# Side-chain swaps in a nanobody against an Hsp90 activator-like protein

The target is the Activator of Hsp90 ATPase homologue 1/2-like C-terminal domain-containing protein from Bacillales.

Target sequence: MNRSRQFDKLLEGGTQKSKPVGLTAAAGYQIGVRRTVPLSPEEAWRLLVSPEGKKLWIGKACGLELEPGQCFASDEGITGELRIVKPMEQLRMKWQRAEWKQPSTLQIRILPTAQGKATISFHQEKLEDQTAREAMKNHWEEALTMLKELAGRP

Starting nanobody, numbered sequentially along the chain: EVQLVESGGGLVQPGGSLTLSCAASGFTLGEFYNAWYRQAPGKKRELVAGIGFSGKPRYMDSVKGRFTISRDNAKNSVYLQMNSLRAEDTAVYYCATELLIESGGRWKLELLWGQGTLVTVSS

The predicted pose of the binder on its target:
């Protein structure tokens, strides 16, 4: 009966292994990327909320005030709503591309380092599928590259 | 259409002073990377002075203490004050800035150049 016990175990294991990688019932697909920049937390915040910084996480958006509850729409078709604004620490928002059925949740954090610098972290959840997850991972990696380039100039 | 326009070049005697101006149109300079470069005949274009997001200016060694880069966001302009000019400072001076340019649905850092302004230091 060793094979019968093994089949029962495989069926239980198969049930445990049936879920797609990166999917949870509540959070959907999610990604996180981060990069340390040669800036203090205050400077990193100032960069993120600057006109050029906002292009990288929203796009071209006219007249955006950074207040909880503020809705935004960019020329590129990004829409959303700021939910948390904590200077030098955190932004959290609904963030949606025009072709998506529902908004994602985007969180941008500034994490102090022991050397007085800052790590900028993007975390996004409630992505619709694996294709969206991979596209957003590449998108935020490119944003971090541009932020580090802007930060590294004299 | 975005542009940088330099002005203020001319003929000056050794030891003299000159102020170069660079006005931006079609975009706001802000606190992004702005720089002055120069190119003497037959030579490569070289960085003279830069000012980035930190606001701390940087200078090539040979102009340190003589040249000052600054910007005036109200006038959407960047300046190069050149004092104690020497013959070796003779060159075409170019204003440059880094911009995020949208291309194919992506942001890309590009260096935008002005047309240049000639500075001649001669007796």
């Amino acid at each position: 009966m060793n094979r019968s016990r093994q089949f029962d175990k495989l069926l239980e294991g198969g049930t445990q292994k049936s879920k797609p990688v990166g999917l949870t019932a509540a959070a959907g697909y999610q990604i996180g990327v981060r990069r340390t920049v040669p800036l203090s937390p205050e400077e990193a915040w100032r960069l993120l909320v600057s006109p050029e910084g906002k292009k990288l996480w929203i796009g071209k958006a006219c007249g955006l005030e950074l207040e909880p509850g503020q809705c935004f729409a960019s020329d590129e078709g990004i829409t959303g709503e700021l939910r948390i604004v904590k200077p030098m620490e955190q932004l959290r928002m609904k963030w949606q591309r025009a072709e998506w059925k529902q908004p994602s949740t985007l969180q941008i954090r500034i994490l102090p380092t022991a050397q007085g610098k800052a790590t900028i972290s993007f975390h996004q959840e409630k992505l619709e599928d694996q294709t969206a997850r991979e596209a957003m991972k590449n998108h935020w990696e490119e944003a971090l590259t541009m932020l580090k380039e802007l930060a590294g100039r004299p | 259409e975005v542009q940088l326009v330099e002005s203020g070049g001319g003929l000056v005697q050794p030891g003299g002073s000159l102020t170069l101006s660079c006005a931006a149109s079609g975009f706001t300079l802000g606190e992004f990377y702005n720089a002055w470069y120069r190119q003497a005949p037959g030579k490569k274009r070289e960085l003279v002075a830069g000012i980035g997001f930190s606001g701390k200016p940087r200078y090539m060694d040979s102009v340190k203490g003589r040249f000052t880069i600054s910007r005036d966001n109200a006038k959407n302009s960047v300046y190069l004050q050149m004092n104690s000019l020497r013959a070796e400072d003779t060159a075409v001076y170019y204003c440059a800035t880094e911009l995020l340019i949208e291309s194919g649905g992506r942001w890309k850092l590009e260096l935008l150049w002005g047309q240049g302004t000639l500075v001649t230091v001669s007796s």

Every structure here is predicted, and every judgment of binding is computed from those structures rather than measured.

## L100K

The binder's Leu100, in CDR3, rests against target Glu52, Lys55, Leu56 and Met146. Is the predicted effect of L100K on affinity positive, negative, or null?

Strongly negative. The model finds no reliable bound arrangement, plausibly because a charged lysine tip is costly to bury beside leucine and methionine. The starting design remains the running best.

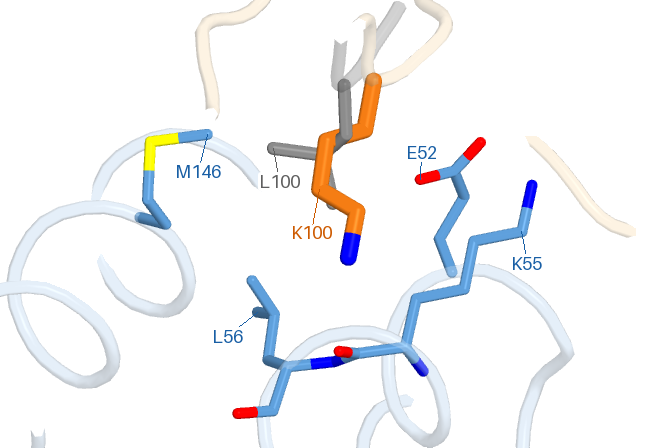
L100K beside target Glu52, Lys55, Leu56 and Met146, with the old side chain gray, the new one orange and the target's residues blue. The close-ups each come from a single predicted structure, whose polar contacts are dashed; the discussion ignores those that don't recur across predictions.

## G30Q/E31D/F32Y/P57T

In CDR1, Gly30 has no steady partner, Glu31 grazes target Arg46 and Phe32 leans on target Glu52; CDR2's Pro57 makes no lasting contact. Can you tell me whether G30Q/E31D/F32Y/P57T damages the interface?

No, predicted binding benefits greatly. Asp31 settles against target Ser50 and Pro51, and both Tyr32 and the binder's Leu100 gain hydrogen bonds to target Glu52. Gln30 and Thr57 only brush the target. The fit around this patch may explain the gain, though no swap is isolated. All four enter the running best.

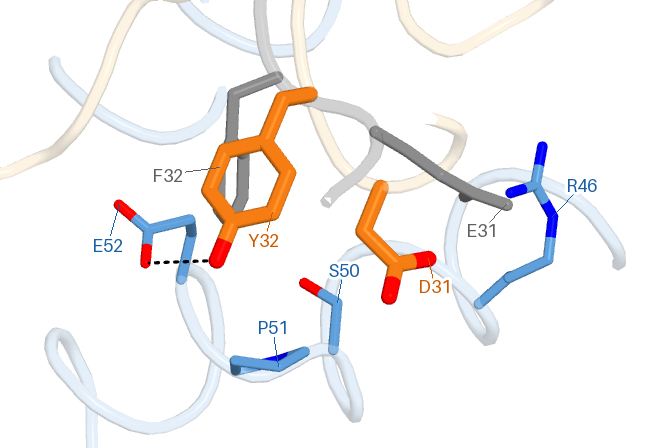
E31D and F32Y with target Arg46, Ser50, Pro51 and Glu52.

## D31N/G52N/S54N/R106F

The binder's Asp31 lies on target Ser50 and Pro51, CDR2's Gly52 and Ser54 skim the surface, and CDR3's Arg106 forms a salt bridge with target Glu142. Your verdict on D31N/G52N/S54N/R106F?

Highly detrimental, by prediction. No trustworthy complex emerges, so contacts cannot say whether removing two charges, altering CDR2 or both is responsible. The running best stands.

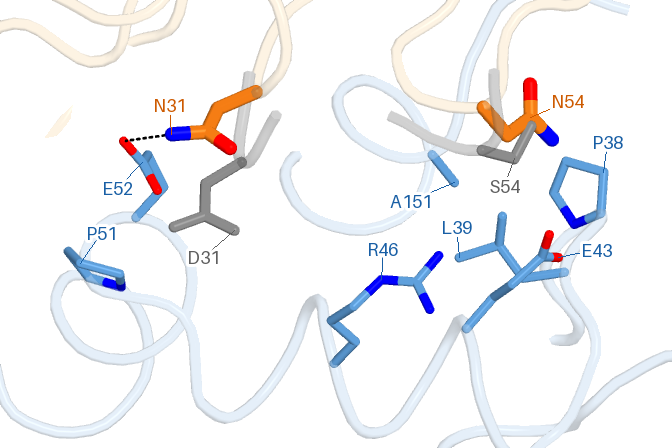
D31N and S54N with target residues including Leu39, Glu43, Arg46 and Pro51.

## L29F/D31E/S54T/S103V

Leu29 in CDR1 and Ser103 in CDR3 have no steady partners. The binder's Asp31 meets target Ser50 and Pro51, while its Ser54 grazes target Leu39, Glu43 and Arg46. How does L29F/D31E/S54T/S103V change binding?

It leaves predicted binding about as is, and the set is not kept. Thr54 now presses on target Glu43, Glu31 holds only target Ser50, and Phe29 and Val103 stay unengaged. A gain and a loss may be cancelling.

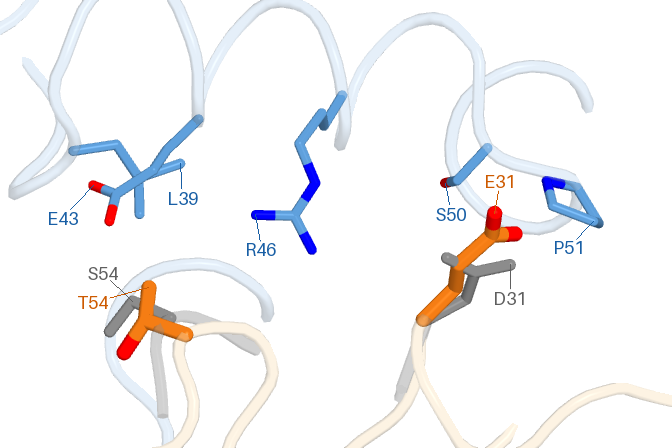
D31E and S54T with target Leu39, Glu43, Arg46, Ser50 and Pro51.

## Y33W/G52F/E98Q/L109H

CDR1's Tyr33 lies against the target's last residues, Arg153 and Pro154, which binder Gly52 brushes. In CDR3, Glu98 pairs with Arg153, and Leu109 lightly meets target Glu149, Leu150 and Arg153. Is the effect of Y33W/G52F/E98Q/L109H positive, negative, or null?

Sharply negative for predicted affinity, with no dependable placement of the binder. Added bulk and a lost charge near the target's tail could both contribute. None of the swaps is kept.

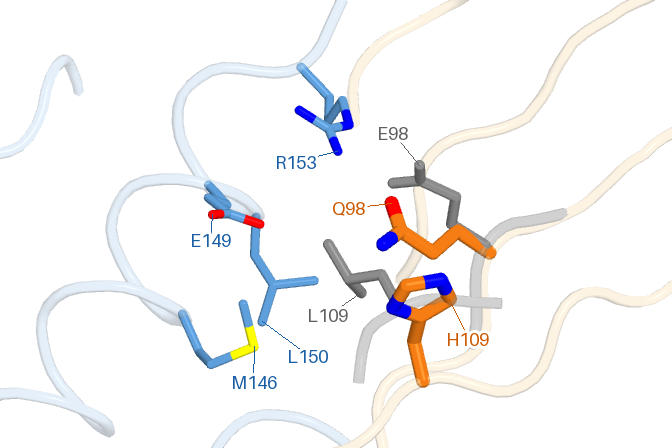
L109H and E98Q, laid onto the earlier design's pose, with target Met146, Glu149, Leu150 and Arg153.

## D31E

The binder's Asp31 sits against target Ser50 and Pro51. Would you say D31E alone damages the interface?

Yes, binding is expected to suffer. Glu31 retains only the Pro51 contact. The charge is unchanged, so the longer side chain probably fits this spot less neatly. Asp31 stays.

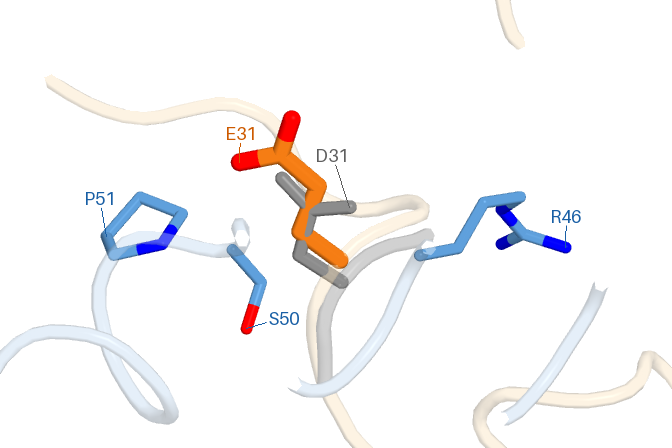
D31E with target Arg46, Ser50 and Pro51.

## E110D

Glu110, in CDR3, has no lasting contact with the target. What is the verdict on E110D?

Neutral, in the prediction. Asp110 finds no partner either, which suggests that an acid's length matters little away from the contact surface. The running best keeps Glu110.

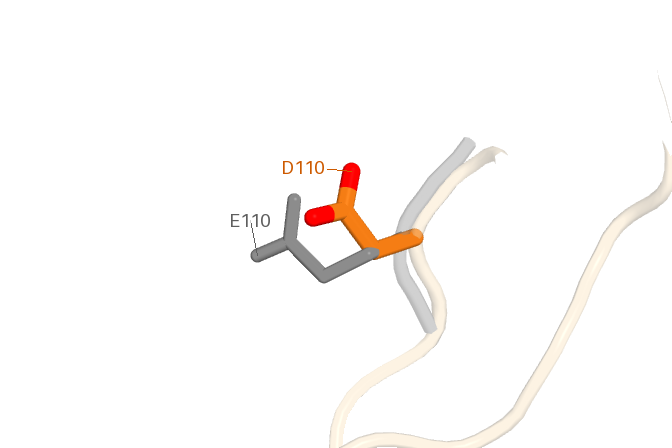
E110D, with no target residue near enough to draw.

## L100V/R106N

The binder's Leu100 rests on target Glu52 and Leu56, with backbone hydrogen bonds to Glu52 and Lys55; its Arg106 pairs with target Glu142. Briefly, what does L100V/R106N do to binding?

It severely erodes predicted binding. Val100 preserves those contacts, but Asn106 has no partner and binder Tyr33 leaves target Pro154. The missing salt bridge or valine's shorter, branched shape could be to blame, and this step cannot separate them. Both swaps are dropped.

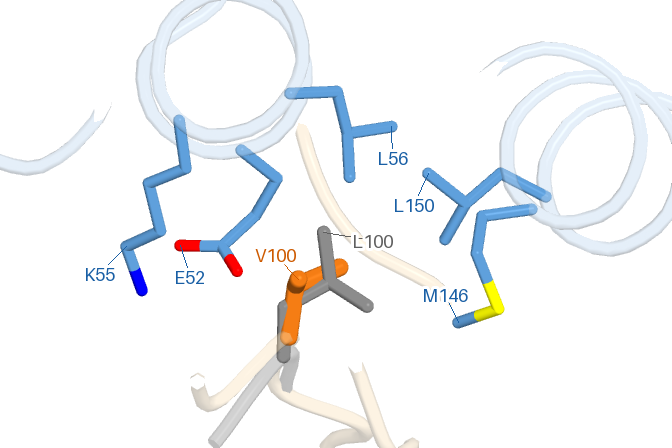
L100V with target Glu52, Lys55, Leu56, Met146 and Leu150.

## G52Q/E98D

The binder's Gly52 skims target Arg153 and Pro154, while its Glu98 lies along Arg153 in a salt bridge. Positive, negative, or null for G52Q/E98D?

Negative for modelled affinity, so neither is kept. Gln52 reaches target Gly152 and hydrogen bonds to the Arg153 backbone, while Asp98 keeps the bridge without the packing. The binder's Asp31 and Tyr33 also lose packing, so the new contacts may come at the expense of the wider fit.

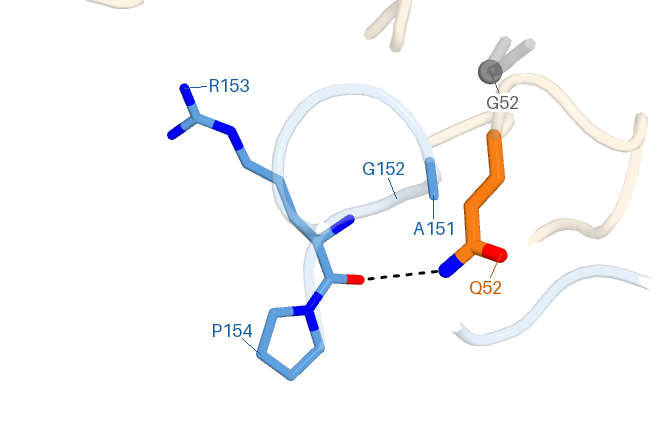
G52Q with target Ala151, Gly152, Arg153 and Pro154.

## S54T

CDR2's Ser54 makes only glancing contact with target Leu39, Glu43 and Arg46. Does S54T alone damage the interface?

No, predicted binding benefits, and Thr54 joins the running best. It nestles against target Glu43, its extra methyl group probably filling a small gap. Close approaches of like charges also disappear, between binder Lys56 and target Lys117 and between binder Glu102 and target Glu76. This supports the idea that D31E offset S54T when they came together.

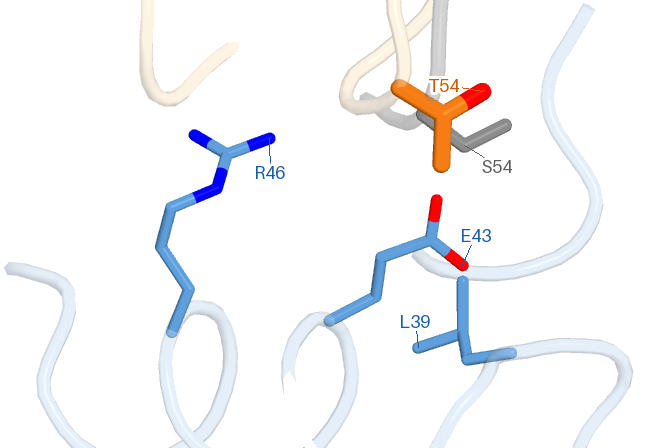
S54T with target Leu39, Glu43 and Arg46.

## E98D

The binder's Glu98 both lies against target Arg153 and pairs with its charge. Verdict on E98D alone?

Detrimental to computed binding. Asp98 keeps both interactions, and only binder Asp31's contact with target Ser50 goes, so the contacts explain little. This swap could also account for the loss with G52Q/E98D. Glu98 stays.

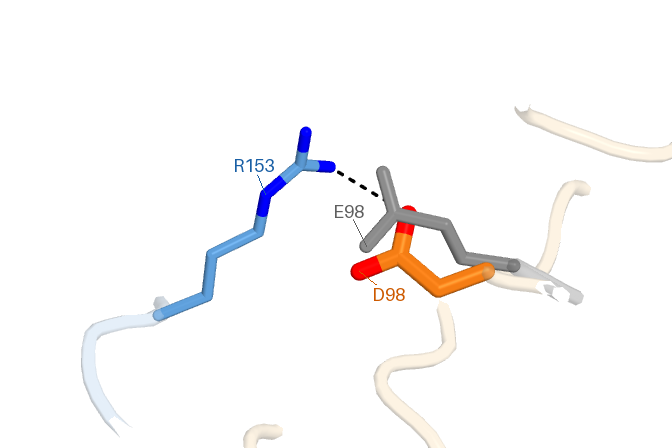
E98D with target Arg153.

## E98K/R106T

The binder's Glu98 and Arg106 form salt bridges with target Arg153 and Glu142, respectively. How, in short, does E98K/R106T change binding?

It weakens predicted binding. Neither new residue holds the target, and binder Tyr33 slips off Arg153. A new bridge from binder Glu102 to target Lys60 apparently cannot compensate, and Lys98 may also repel Arg153. The running best is unchanged.

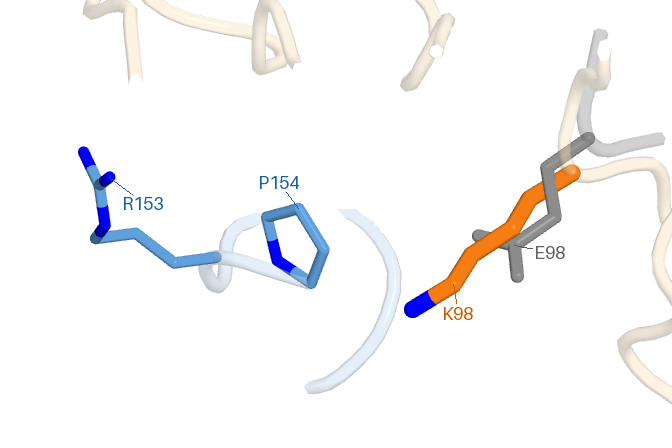
E98K with target Arg153 and Pro154.

## G52E/L99M

The binder's Gly52 grazes target Arg153 and Pro154, and CDR3's Leu99 grazes target Glu52. Is the effect of G52E/L99M positive, negative, or null?

Roughly null for predicted affinity, and the pair is not kept. Both new side chains touch only lightly. The binder's Tyr33 and Arg58 release the target's tail while its Leu100 gains target Leu150, perhaps an even trade. Binder position 52 evidently need not be glycine.

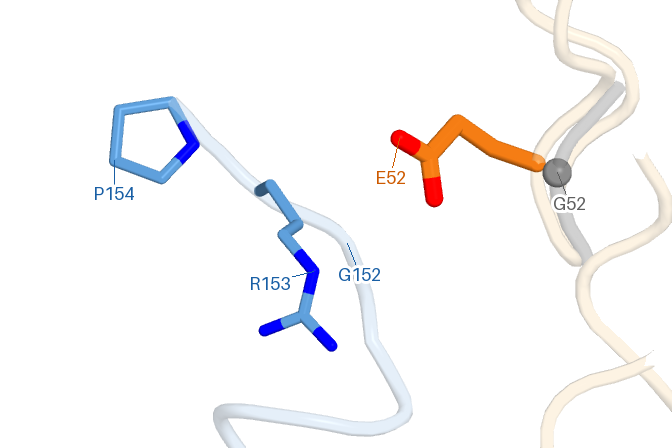
G52E with target Gly152, Arg153 and Pro154.

## D31H/Y33M/G52M/T57I

In the running best, Asp31 forms a salt bridge with target Arg46 and rests on Ser50 and Pro51. Binder Tyr33 lies on the target's tail, which binder Gly52 and Thr57 brush. Can you say whether D31H/Y33M/G52M/T57I damages the interface?

Yes, modelled binding suffers badly. His31 keeps only target Pro51, Met33 and Ile57 are unengaged, and Met52 meets target Pro154. Binder Leu100 also loses target Met146. These losses probably outweigh new polar contacts from CDR2 to target Glu43 and Arg46. Nothing carries forward.

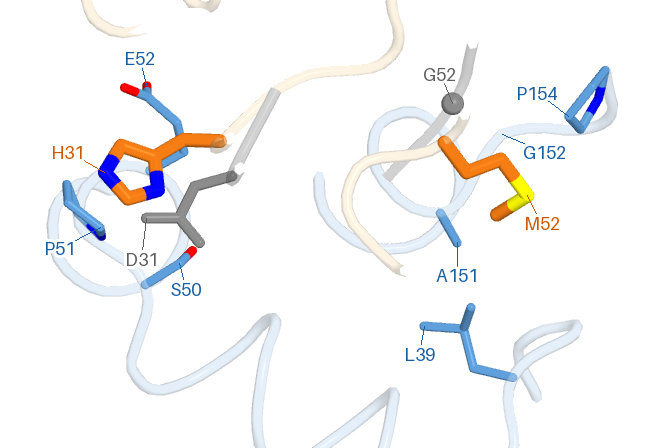
D31H and G52M with target residues including Ser50, Pro51, Gly152 and Pro154.

## Y32K

The binder's Tyr32 leans on target Glu52 and hydrogen bonds to it. Your verdict on Y32K?

Detrimental, as predicted binding falls even though Lys32 stays against Glu52 and forms a salt bridge. An aromatic ring may offer a broader, firmer surface than a flexible lysine, and binder Glu102 now also approaches the like-charged target Glu76. Tyr32 stays.

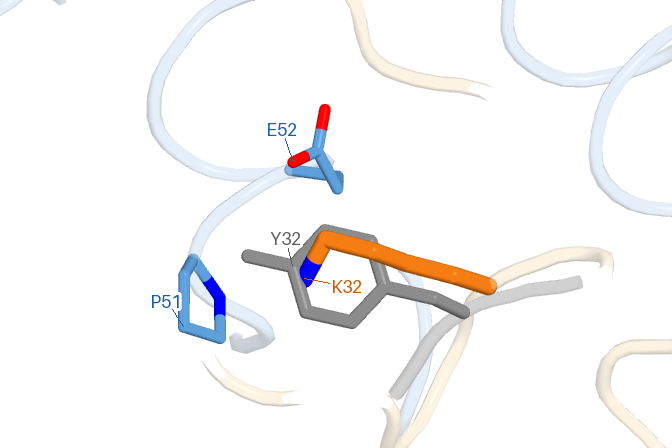
Y32K with target Pro51 and Glu52.

## Q30G/E102R

CDR1's Gln30 just reaches target Arg46, and CDR3's Glu102 has no steady partner. What does Q30G/E102R do?

It boosts predicted binding, and both swaps enter the running best. Gly30 still grazes Arg46, while Arg102 forms a salt bridge with target Glu142. Binder Trp107 also engages Glu142, and binder Phe53 reaches target Leu39. In exchange, binder Asp31 loses target Arg46 and Ser50, and binder Tyr32 loses its hydrogen bond. The charge reversal is a plausible cause, but it is not tested apart from the return to glycine.

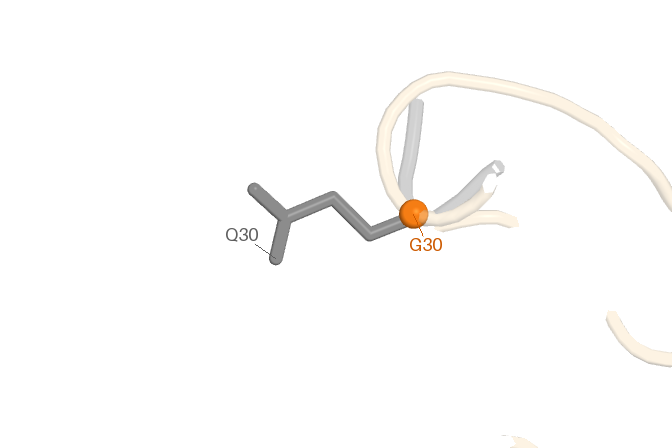
Q30G, with no target residue close enough to show.

## R58K/R102Y

CDR2's Arg58 rests on target Pro154, and binder Arg102 pairs with target Glu142. Is the effect of R58K/R102Y positive, negative, or null?

About null for computed affinity, so the running best stands. Lys58 keeps Pro154, Tyr102 lies on target Lys60, and binder Trp107 trades Glu142 for target Gly59 and Lys60. The new packing may make up for the lost bridge.

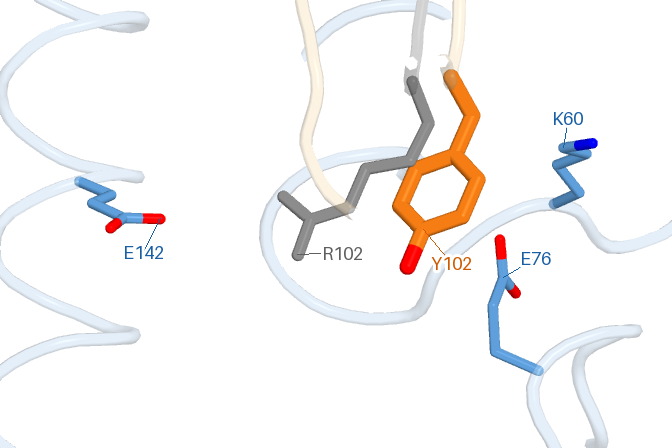
R102Y with target Lys60, Glu76 and Glu142.

## E31D/F32Y/S54T/P57T/E102R

The best design overall differs from the start by these five swaps and is predicted to bind far better.

Its sequence: EVQLVESGGGLVQPGGSLTLSCAASGFTLGDYYNAWYRQAPGKKRELVAGIGFTGKTRYMDSVKGRFTISRDNAKNSVYLQMNSLRAEDTAVYYCATELLIRSGGRWKLELLWGQGTLVTVSS

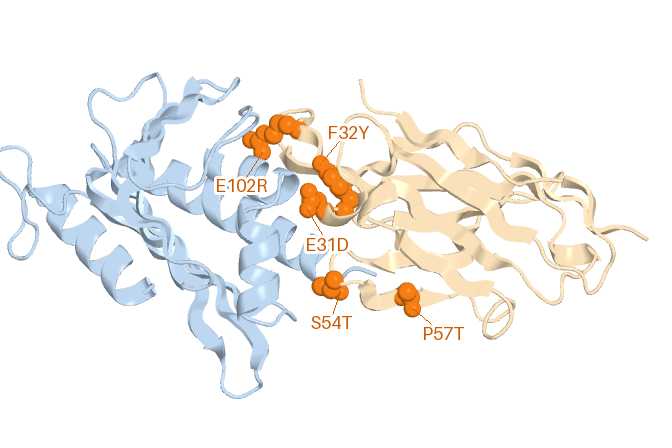
The whole final complex, with the target pale blue, the binder pale orange and the side chains that differ from the start as orange spheres.

So what does this target want from a binder? The predictions favor hydrophobic CDR3 side chains, Leu100, Trp107 and Leu109, over the helical surface around target Leu56, Met146 and Leu150. Beside them, they favor binder Glu98 facing target Arg153, and arginine at binder position 102 facing target Glu142, although tyrosine does about as well there alongside R58K.

In CDR1, they favor a short aspartate at 31 by target Pro51 and tyrosine at 32 against target Glu52. In CDR2, they favor threonine at 54 against target Glu43, next to Phe53 on target Leu39, Arg46 and Leu47. The binder's Tyr33, Lys56 and Arg58 cover the target's tail, though some of that contact appears exchangeable.

The predictions argue against lysine at binder positions 100 or 32, a longer acid at 31 and a shorter one at 98. Replacing binder Tyr33 or Arg106 also calls for caution, though that evidence comes only from combined swaps. A new salt bridge alone does not ensure better predicted binding, which seems to depend on shape as well as charge.